Interface edits in a nanobody designed against a Treponema Hpt domain-containing protein

The target was an Hpt domain-containing protein from Treponema sp.

Target sequence: MSYYKKAEWIRPSFNSKFTGNENMETFNRTLALEMVGDEAELLQELERSFVYDKIFDIKTLENLEATDKLEAAAYVHSFKGAARQIAAEKAAFSGQKLEDVLRGKAQGDLKELNSEFSSMLSEAIEIIRKDIE

Starting nanobody, numbered sequentially along the chain: EVQLVESGGGLVQPGGSLTLSCAASGFTFGDYIMAWYRQAPGKKRELVAAILGDGRAIYMDSVKGRFTISRDNAKNSVYLQMNSLRAEDTAVYYCARLGSPYGGETSWGQGTLVTVSS

Modelled complex:
Amino acid sequence: MSYYKKAEWIRPSFNSKFTGNENMETFNRTLALEMVGDEAELLQELERSFVYDKIFDIKTLENLEATDKLEAAAYVHSFKGAARQIAAEKAAFSGQKLEDVLRGKAQGDLKELNSEFSSMLSEAIEIIRKDIE
Amino acid sequence: EVQLVESGGGLVQPGGSLTLSCAASGFTFGDYIMAWYRQAPGKKRELVAAILGDGRAIYMDSVKGRFTISRDNAKNSVYLQMNSLRAEDTAVYYCARLGSPYGGETSWGQGTLVTVSS
């Protein structure tokens, strides 16, 4: 854990390399492997599951948002959780923002957040697919 | 404080069955991959099975088709159903919480002994 820490980072400050998404990786493979106890076979199974078994559909999310925001939040939560467990950090962060808005914990534009989350998931899938191959 | 407490080990004949349980506390259970490992005398500890927070299970080849891992997030518990037991399954079985993006090393229980012997 982490925490910190911050006073050492107070500066006029330094530019975008310390802001949110710029410090996160689309797929942090080193962390993903550590999270599964350095078991490469387990990581490979998680990679396959993330890419092939758990398919995000933005239209499904949009329909849920129109009918039941808590079910929409649960849908997002499931994909955010999968992204977090494989260290797809950008997707997990984007999903957390979207889930917070759907649960009434934050304000935000759902159309923009849905698109961002879908895009971050797709980018993670592309990189992880190459790691499988 | 993270605590993992295994139970259910014992002596069983070849071909028999046992269910192991692991009660977890001190962390947000649903966020973590949980696993069972085993260590036979004179051998290194090896992964047996793992289960994601959403319930998807992954098995090592040596136990596929014989063992089933499951979890109950409401009870903070993980289980290992062991069927068609063989002498080579004799080991101390450990419950483990694997790491997370929030940090933390693998956490281990104290283990429960399974002996498969006629």
């Amino acid at each position: 854990m982490s925490y910190y820490k911050k006073a050492e980072w107070i500066r006029p400050s330094f530019n975008s390399k310390f802001t949110g998404n710029e410090n996160m990786e689309t797929f942090n493979r080193t962390l993903a492997l550590e999270m599964v106890g350095d078991e490469a076979e387990l990581l490979q199974e998680l990679e396959r599951s993330f890419v092939y078994d758990k398919i995000f559909d933005i239209k499904t999310l949009e329909n849920l948002e129109a009918t039941d925001k808590l079910e929409a939040a649960a849908y997002v939560h499931s994909f955010k959780g999968a992204a977090r467990q494989i260290a797809a950090e950008k997707a997990a962060f984007s999903g957390q923002k979207l889930e917070d808005v759907l649960r009434g914990k934050a304000q935000g534009d759902l159309k923009e957040l849905n698109s961002e989350f879908s895009s971050m998931l797709s980018e993670a899938i592309e990189i992880i697919r190459k790691d499988i191959e | 404080e993270v605590q993992l407490v295994e139970s259910g080990g014992g002596l069983v004949q070849p071909g028999g069955s046992l269910t192991l349980s692991c009660a977890a506390s001190g962390f947000t259970f649903g966020d973590y991959i949980m696993a069972w490992y085993r260590q036979a005398p004179g051998k290194k500890r090896e992964l047996v099975a793992a289960i994601l927070g959403d319930g998807r299970a992954i098995y090592m080849d040596s136990v596929k088709g014989r063992f089933t891992i499951s979890r109950d997030n409401a009870k903070n518990s993980v289980y290992l159903q062991m069927n068609s037991l063989r002498a080579e399954d004799t080991a101390v079985y450990y419950c483990a919480r694997l790491g997370s993006p929030y940090g933390g090393e693998t956490s281990w229980g104290q283990g429960t002994l399974v002996t498969v012997s006629s």

The structures and binding effects described here, however plausible, were computed rather than measured.

In round 1, L52N + Y102R scored below the starting design, which remained the reference (the best design so far). Binder Leu52, in CDR2, had rested against target Leu46, and Tyr102, in CDR3, had hydrogen-bonded to target Arg84. The variant could not be placed reliably on the target. Losing a hydrophobic contact or bringing a positive charge near Arg84 could each have contributed.

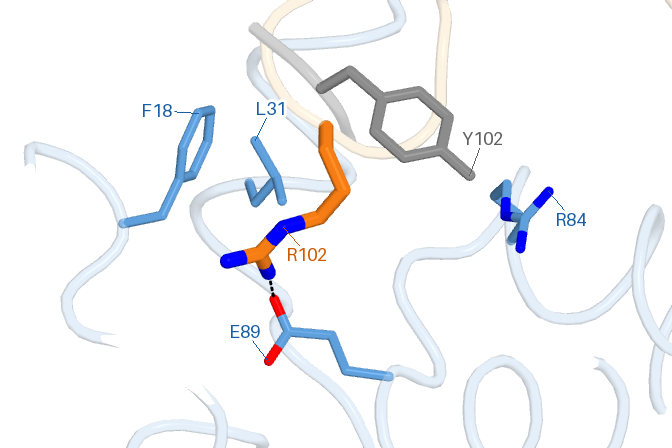
The Y102R edit near target Phe18, Leu31, Arg84 and Glu89, with the old side chain in gray, the new one in orange and target residues in blue. These views use one predicted model apiece and draw its polar contacts as dashes; the text follows the consensus of the predictions, so the two can differ.

Round 2 tested A50F + R56G in CDR2, and predicted affinity fell. In the reference, Ala50 lay against target Leu42, while Arg56 formed a hydrogen bond to target Ser49 and a salt bridge to target Asp53. No dependable complex emerged for the variant. Phenylalanine may have crowded Leu42, and glycine could supply neither of the arginine's polar interactions.

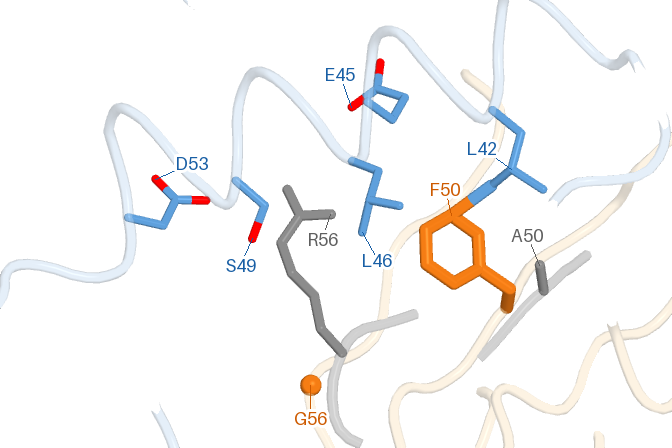
A50F + R56G with target Leu42, Glu45, Leu46, Ser49 and Asp53.

With I33G + P101V in round 3, predicted binding was reduced. Ile33 in CDR1 had grazed target Val36, Leu46 and Gln85, and Pro101 in CDR3 had sat against target Met35 and Arg84. The variant's placement was uncertain, though both edits would be expected to make the loops more flexible.

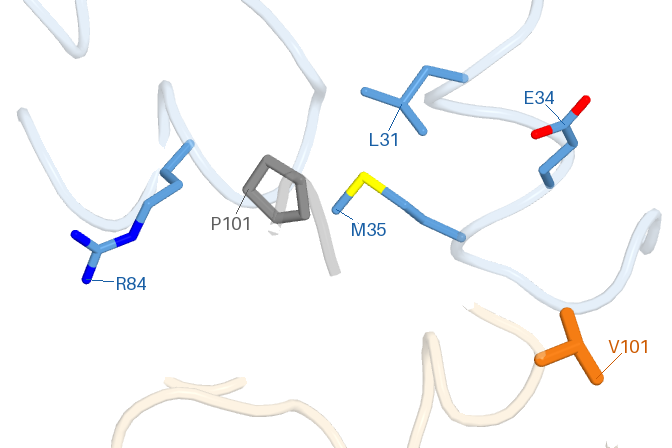
P101V laid onto the earlier design's pose, beside target Leu31, Glu34, Met35 and Arg84.

The round 4 variant, L52H, was predicted to bind more weakly than the reference. It gave no trustworthy binding geometry, so the histidine's contacts were unknown. A rigid, polar ring was probably a poor substitute for leucine beside target Leu46.

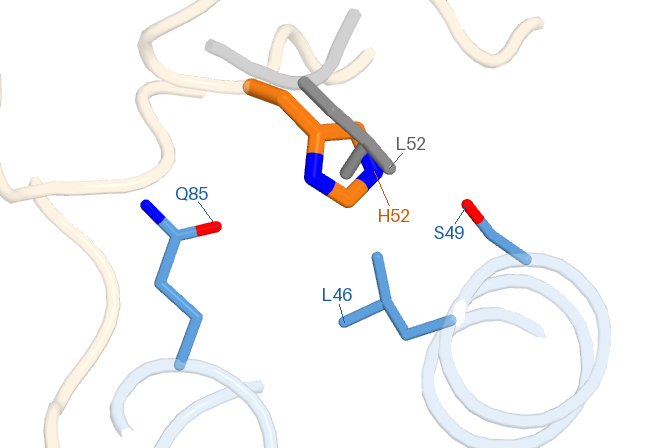
L52H with target Leu46, Ser49 and Gln85.

Round 5 tested L52T, and predicted affinity rose. The nanobody shifted on the target, and Thr52 lay against target Gln85, whereas leucine had contacted Leu46. Threonine is short and branched, with both a methyl and a hydroxyl group, and may have suited this partly polar spot better than the bulkier leucine or histidine. This variant became the reference.

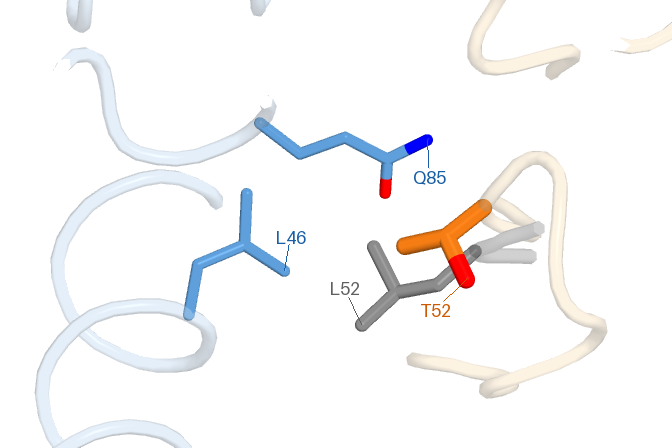
L52T with target Leu46 and Gln85.

In round 6, T52A + L98K scored far below the new reference. The edits removed the threonine beside target Gln85 and the CDR3 leucine that had covered target Val36, and the variant found no well-defined position. Burying a charged lysine against valine would be costly, but that effect could not be separated from the loss of Thr52.

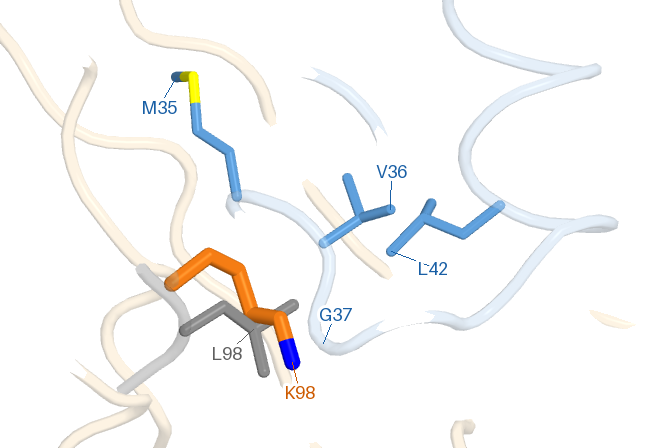
L98K with target Met35, Val36, Gly37 and Leu42.

After I33M + Y102R in round 7, predicted binding was essentially unchanged. Binder Met33 settled against target Val36, Leu42 and Leu46, whereas isoleucine had made only glancing contacts. Binder Arg102 lost the tyrosine's hydrogen bond and packing with target Arg84 and merely brushed target Phe14 and Lys17. A hydrophobic gain at one site may have offset a loss at the other. Neither edit was kept.

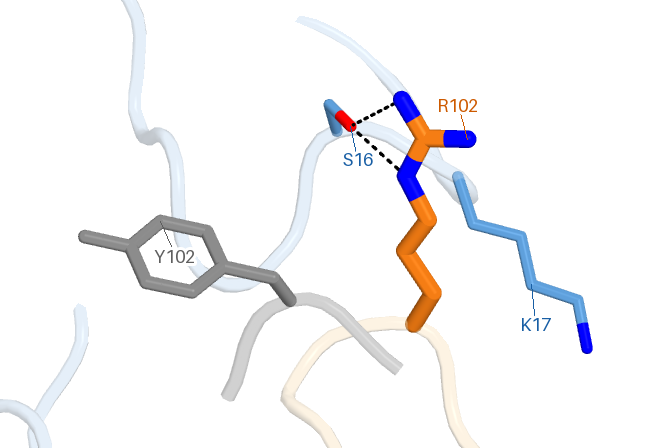
Y102R near target Ser16 and Lys17, with the old binder laid onto the new pose.

Round 8 combined I33H + T52L, and predicted affinity fell. Binder His33 gained a hydrogen bond to target Gln85, while the restored Leu52 left Gln85 and returned to target Leu46. Undoing the favorable edit of round 5 could explain the decline, so the histidine's own effect remained unclear. The reference kept Ile33 and Thr52.

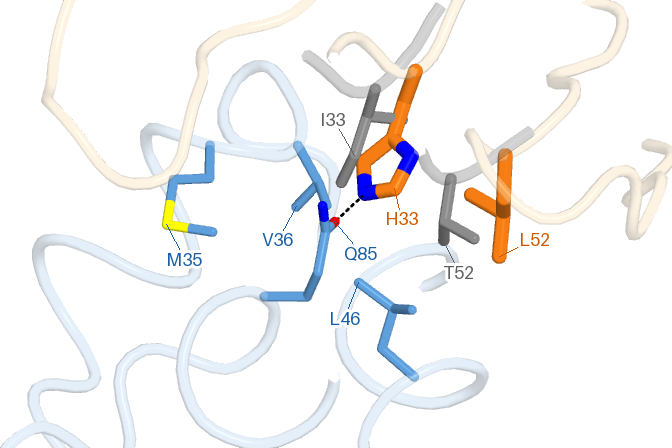
I33H + T52L with target Met35, Val36, Leu46 and Gln85.

In round 9, A50E + D54P sharply reduced predicted binding. Binder Ala50 had contacted target Leu42, and Asp54 had only skimmed target Gln85. The variant could not be modelled convincingly on the target. Glutamate would put a charge against a hydrophobic side chain, and proline could distort CDR2. As in round 2, position 50 was not tested alone.

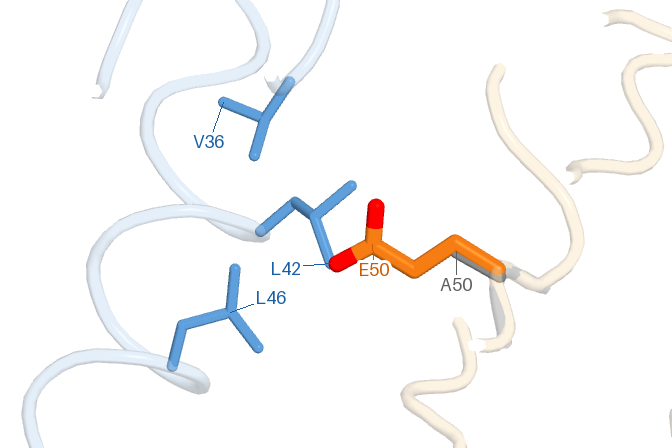
A50E laid onto the earlier design's pose, beside target Val36, Leu42 and Leu46.

The CDR3 pair S100N + T106Y scored below the reference in round 10. Asn100, like serine before it, made little contact with target Met35, while Tyr106 pressed against target Gly37, which threonine had hardly reached. However, the nanobody moved, and its framework residue Tyr37 lost a hydrogen bond to target Glu39. That loss may have outweighed the added packing.

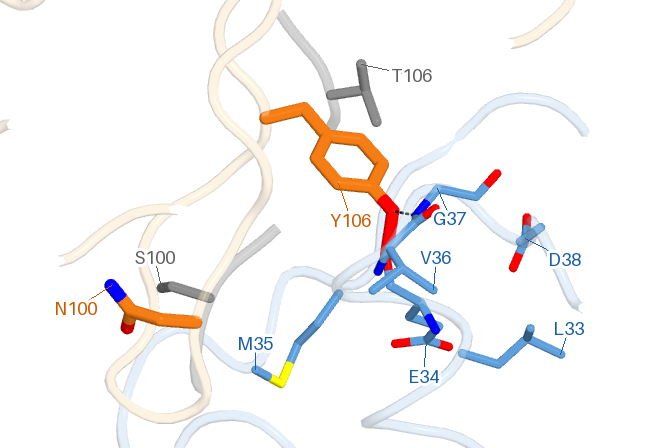
S100N + T106Y with the target segment from Leu33 to Asp38.

Round 11 introduced R56T + G99W, and the variant was predicted to bind more weakly. Binder Arg56 had only marginal contacts in this reference, and Thr56 likewise just grazed target Ser49. In CDR3, Gly99 had formed a backbone-to-backbone hydrogen bond with target Met35. Trp99 leaned on Met35 instead, the pose changed, and binder Pro101 lost its packing against target Arg84. Added bulk apparently did not make up for these losses.

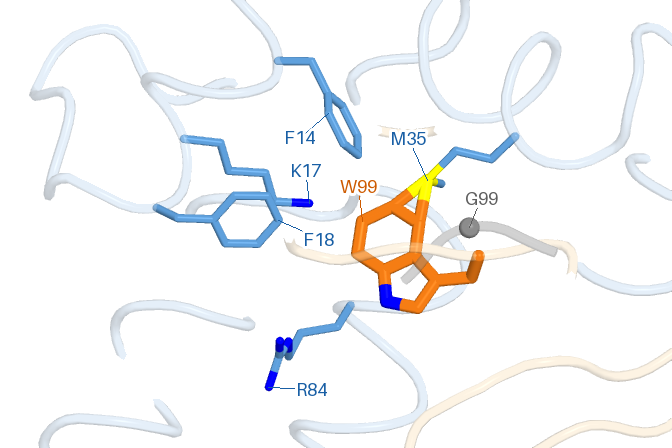
G99W with target Phe14, Lys17, Phe18, Met35 and Arg84, with the old binder laid onto the new pose.

With Y102F + T106S in round 12, predicted affinity fell. Lacking the tyrosine hydroxyl, binder Phe102 lost the hydrogen bond to target Arg84 and kept only slight contact with it. Ser106 traded a faint contact with target Gly37 for one with Met35. The nanobody also shifted, breaking the bond between its Tyr37 and target Glu39. Either missing hydrogen bond could have mattered.

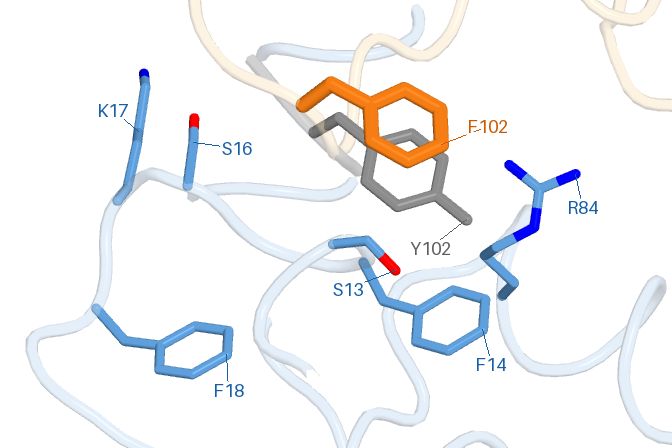
Y102F with target Ser13, Phe14, Ser16, Lys17, Phe18 and Arg84.

In round 13, R56L + P101F improved predicted binding. Binder Leu56 stayed peripheral, lightly touching target Leu46 and Ser49. Whereas Pro101 had contacted target Met35 and Arg84, Phe101 spread across target Arg84, Ala87, Glu89 and Ala92. The ring's broader packing was a plausible source of the gain, although neither edit was isolated. Both joined Thr52 in the new reference.

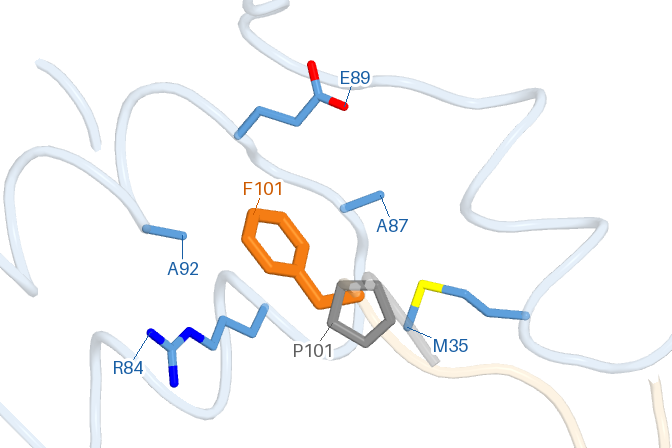
P101F with target Met35, Arg84, Ala87, Glu89 and Ala92.

Round 14 tested D54N + G99A, which scored below that reference. Binder Asn54 made no persistent contact, whereas aspartate had grazed target Gln85. Ala99 lost the glycine's backbone hydrogen bond to target Met35 and only brushed Glu34 and Met35. Binder Phe101 gained packing against target Phe14 and Met35, but, as in round 11, extra packing seemed not to replace the backbone bond.

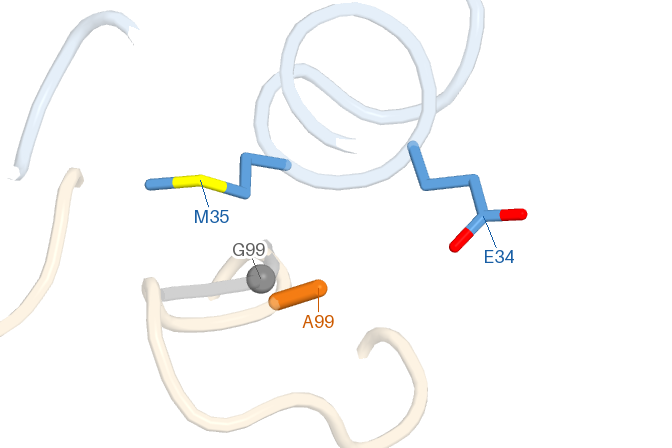
G99A with target Glu34 and Met35.

In round 15, G99P + S100G scored above the reference. The pose shifted, binder Pro99 nestled against target Met35 and Gly37, and Gly100 took over the backbone hydrogen bond to Met35, which Ser100 had only lightly touched. Binder Phe101 gave up its contacts with target Ala87, Glu89 and Ala92. Proline restricts the backbone while glycine allows unusual angles, so together they may have added packing while preserving the bond lost with Trp99 and Ala99. Both edits were kept.

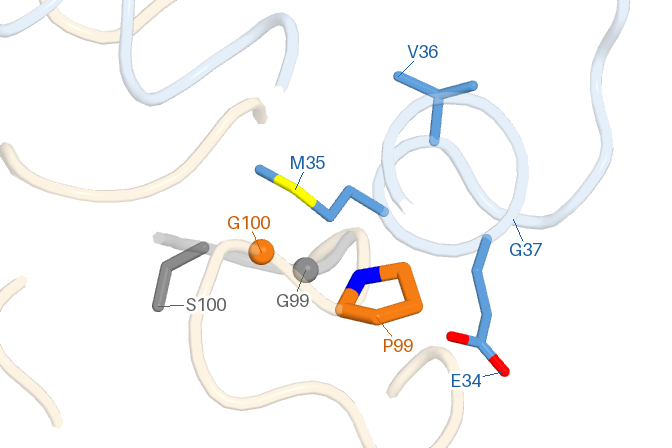
G99P + S100G with target Glu34, Met35, Val36 and Gly37, with the old binder laid onto the new pose.

The best design overall carried L52T + R56L + G99P + S100G + P101F. It scored far above the starting nanobody, and its interface was predicted with moderate confidence.

Final sequence: EVQLVESGGGLVQPGGSLTLSCAASGFTFGDYIMAWYRQAPGKKRELVAAITGDGLAIYMDSVKGRFTISRDNAKNSVYLQMNSLRAEDTAVYYCARLPGFYGGETSWGQGTLVTVSS

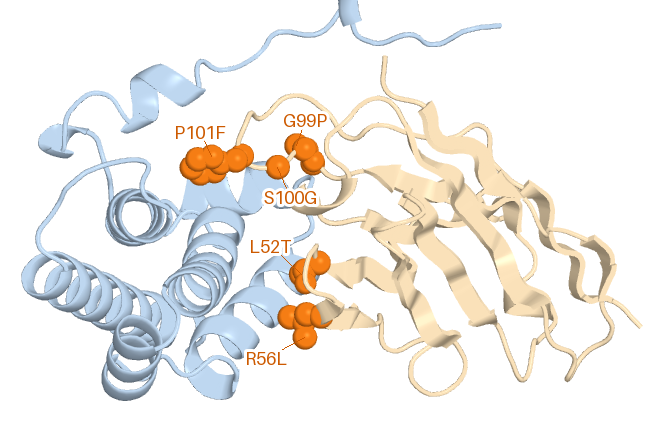
The whole final complex, with the target in pale blue, the binder in pale orange and side chains that differ from the start as orange spheres.

Taken together, the predictions favored a binder that covered the target's helical hydrophobic residues Met35, Val36, Leu42 and Leu46 with nonpolar side chains. In CDR3, Leu98 lay against Val36, Pro99 and Phe101 met Met35, and Gly100 hydrogen-bonded to the Met35 backbone. In CDR2, the small Ala50 contacted Leu42, Ile58 spanned target Leu42, Glu45 and Leu46, and the compact, partly polar Thr52 sat beside target Gln85. Only L52T was shown to help on its own. The framework also took part, with Tyr37 hydrogen-bonding to target Glu39, Leu47 resting against the same residue and Met60 against target Glu41.

The predictions also favored keeping tyrosine at binder position 102, although it was not among the main final contacts, whereas position 56 did not need a positive charge. They disfavored histidine at 52 and, on the weaker evidence of paired edits, bulk or charge at 50, lysine at 98, and changes that sacrificed the hydrogen bond to target Glu39 or to the Met35 backbone.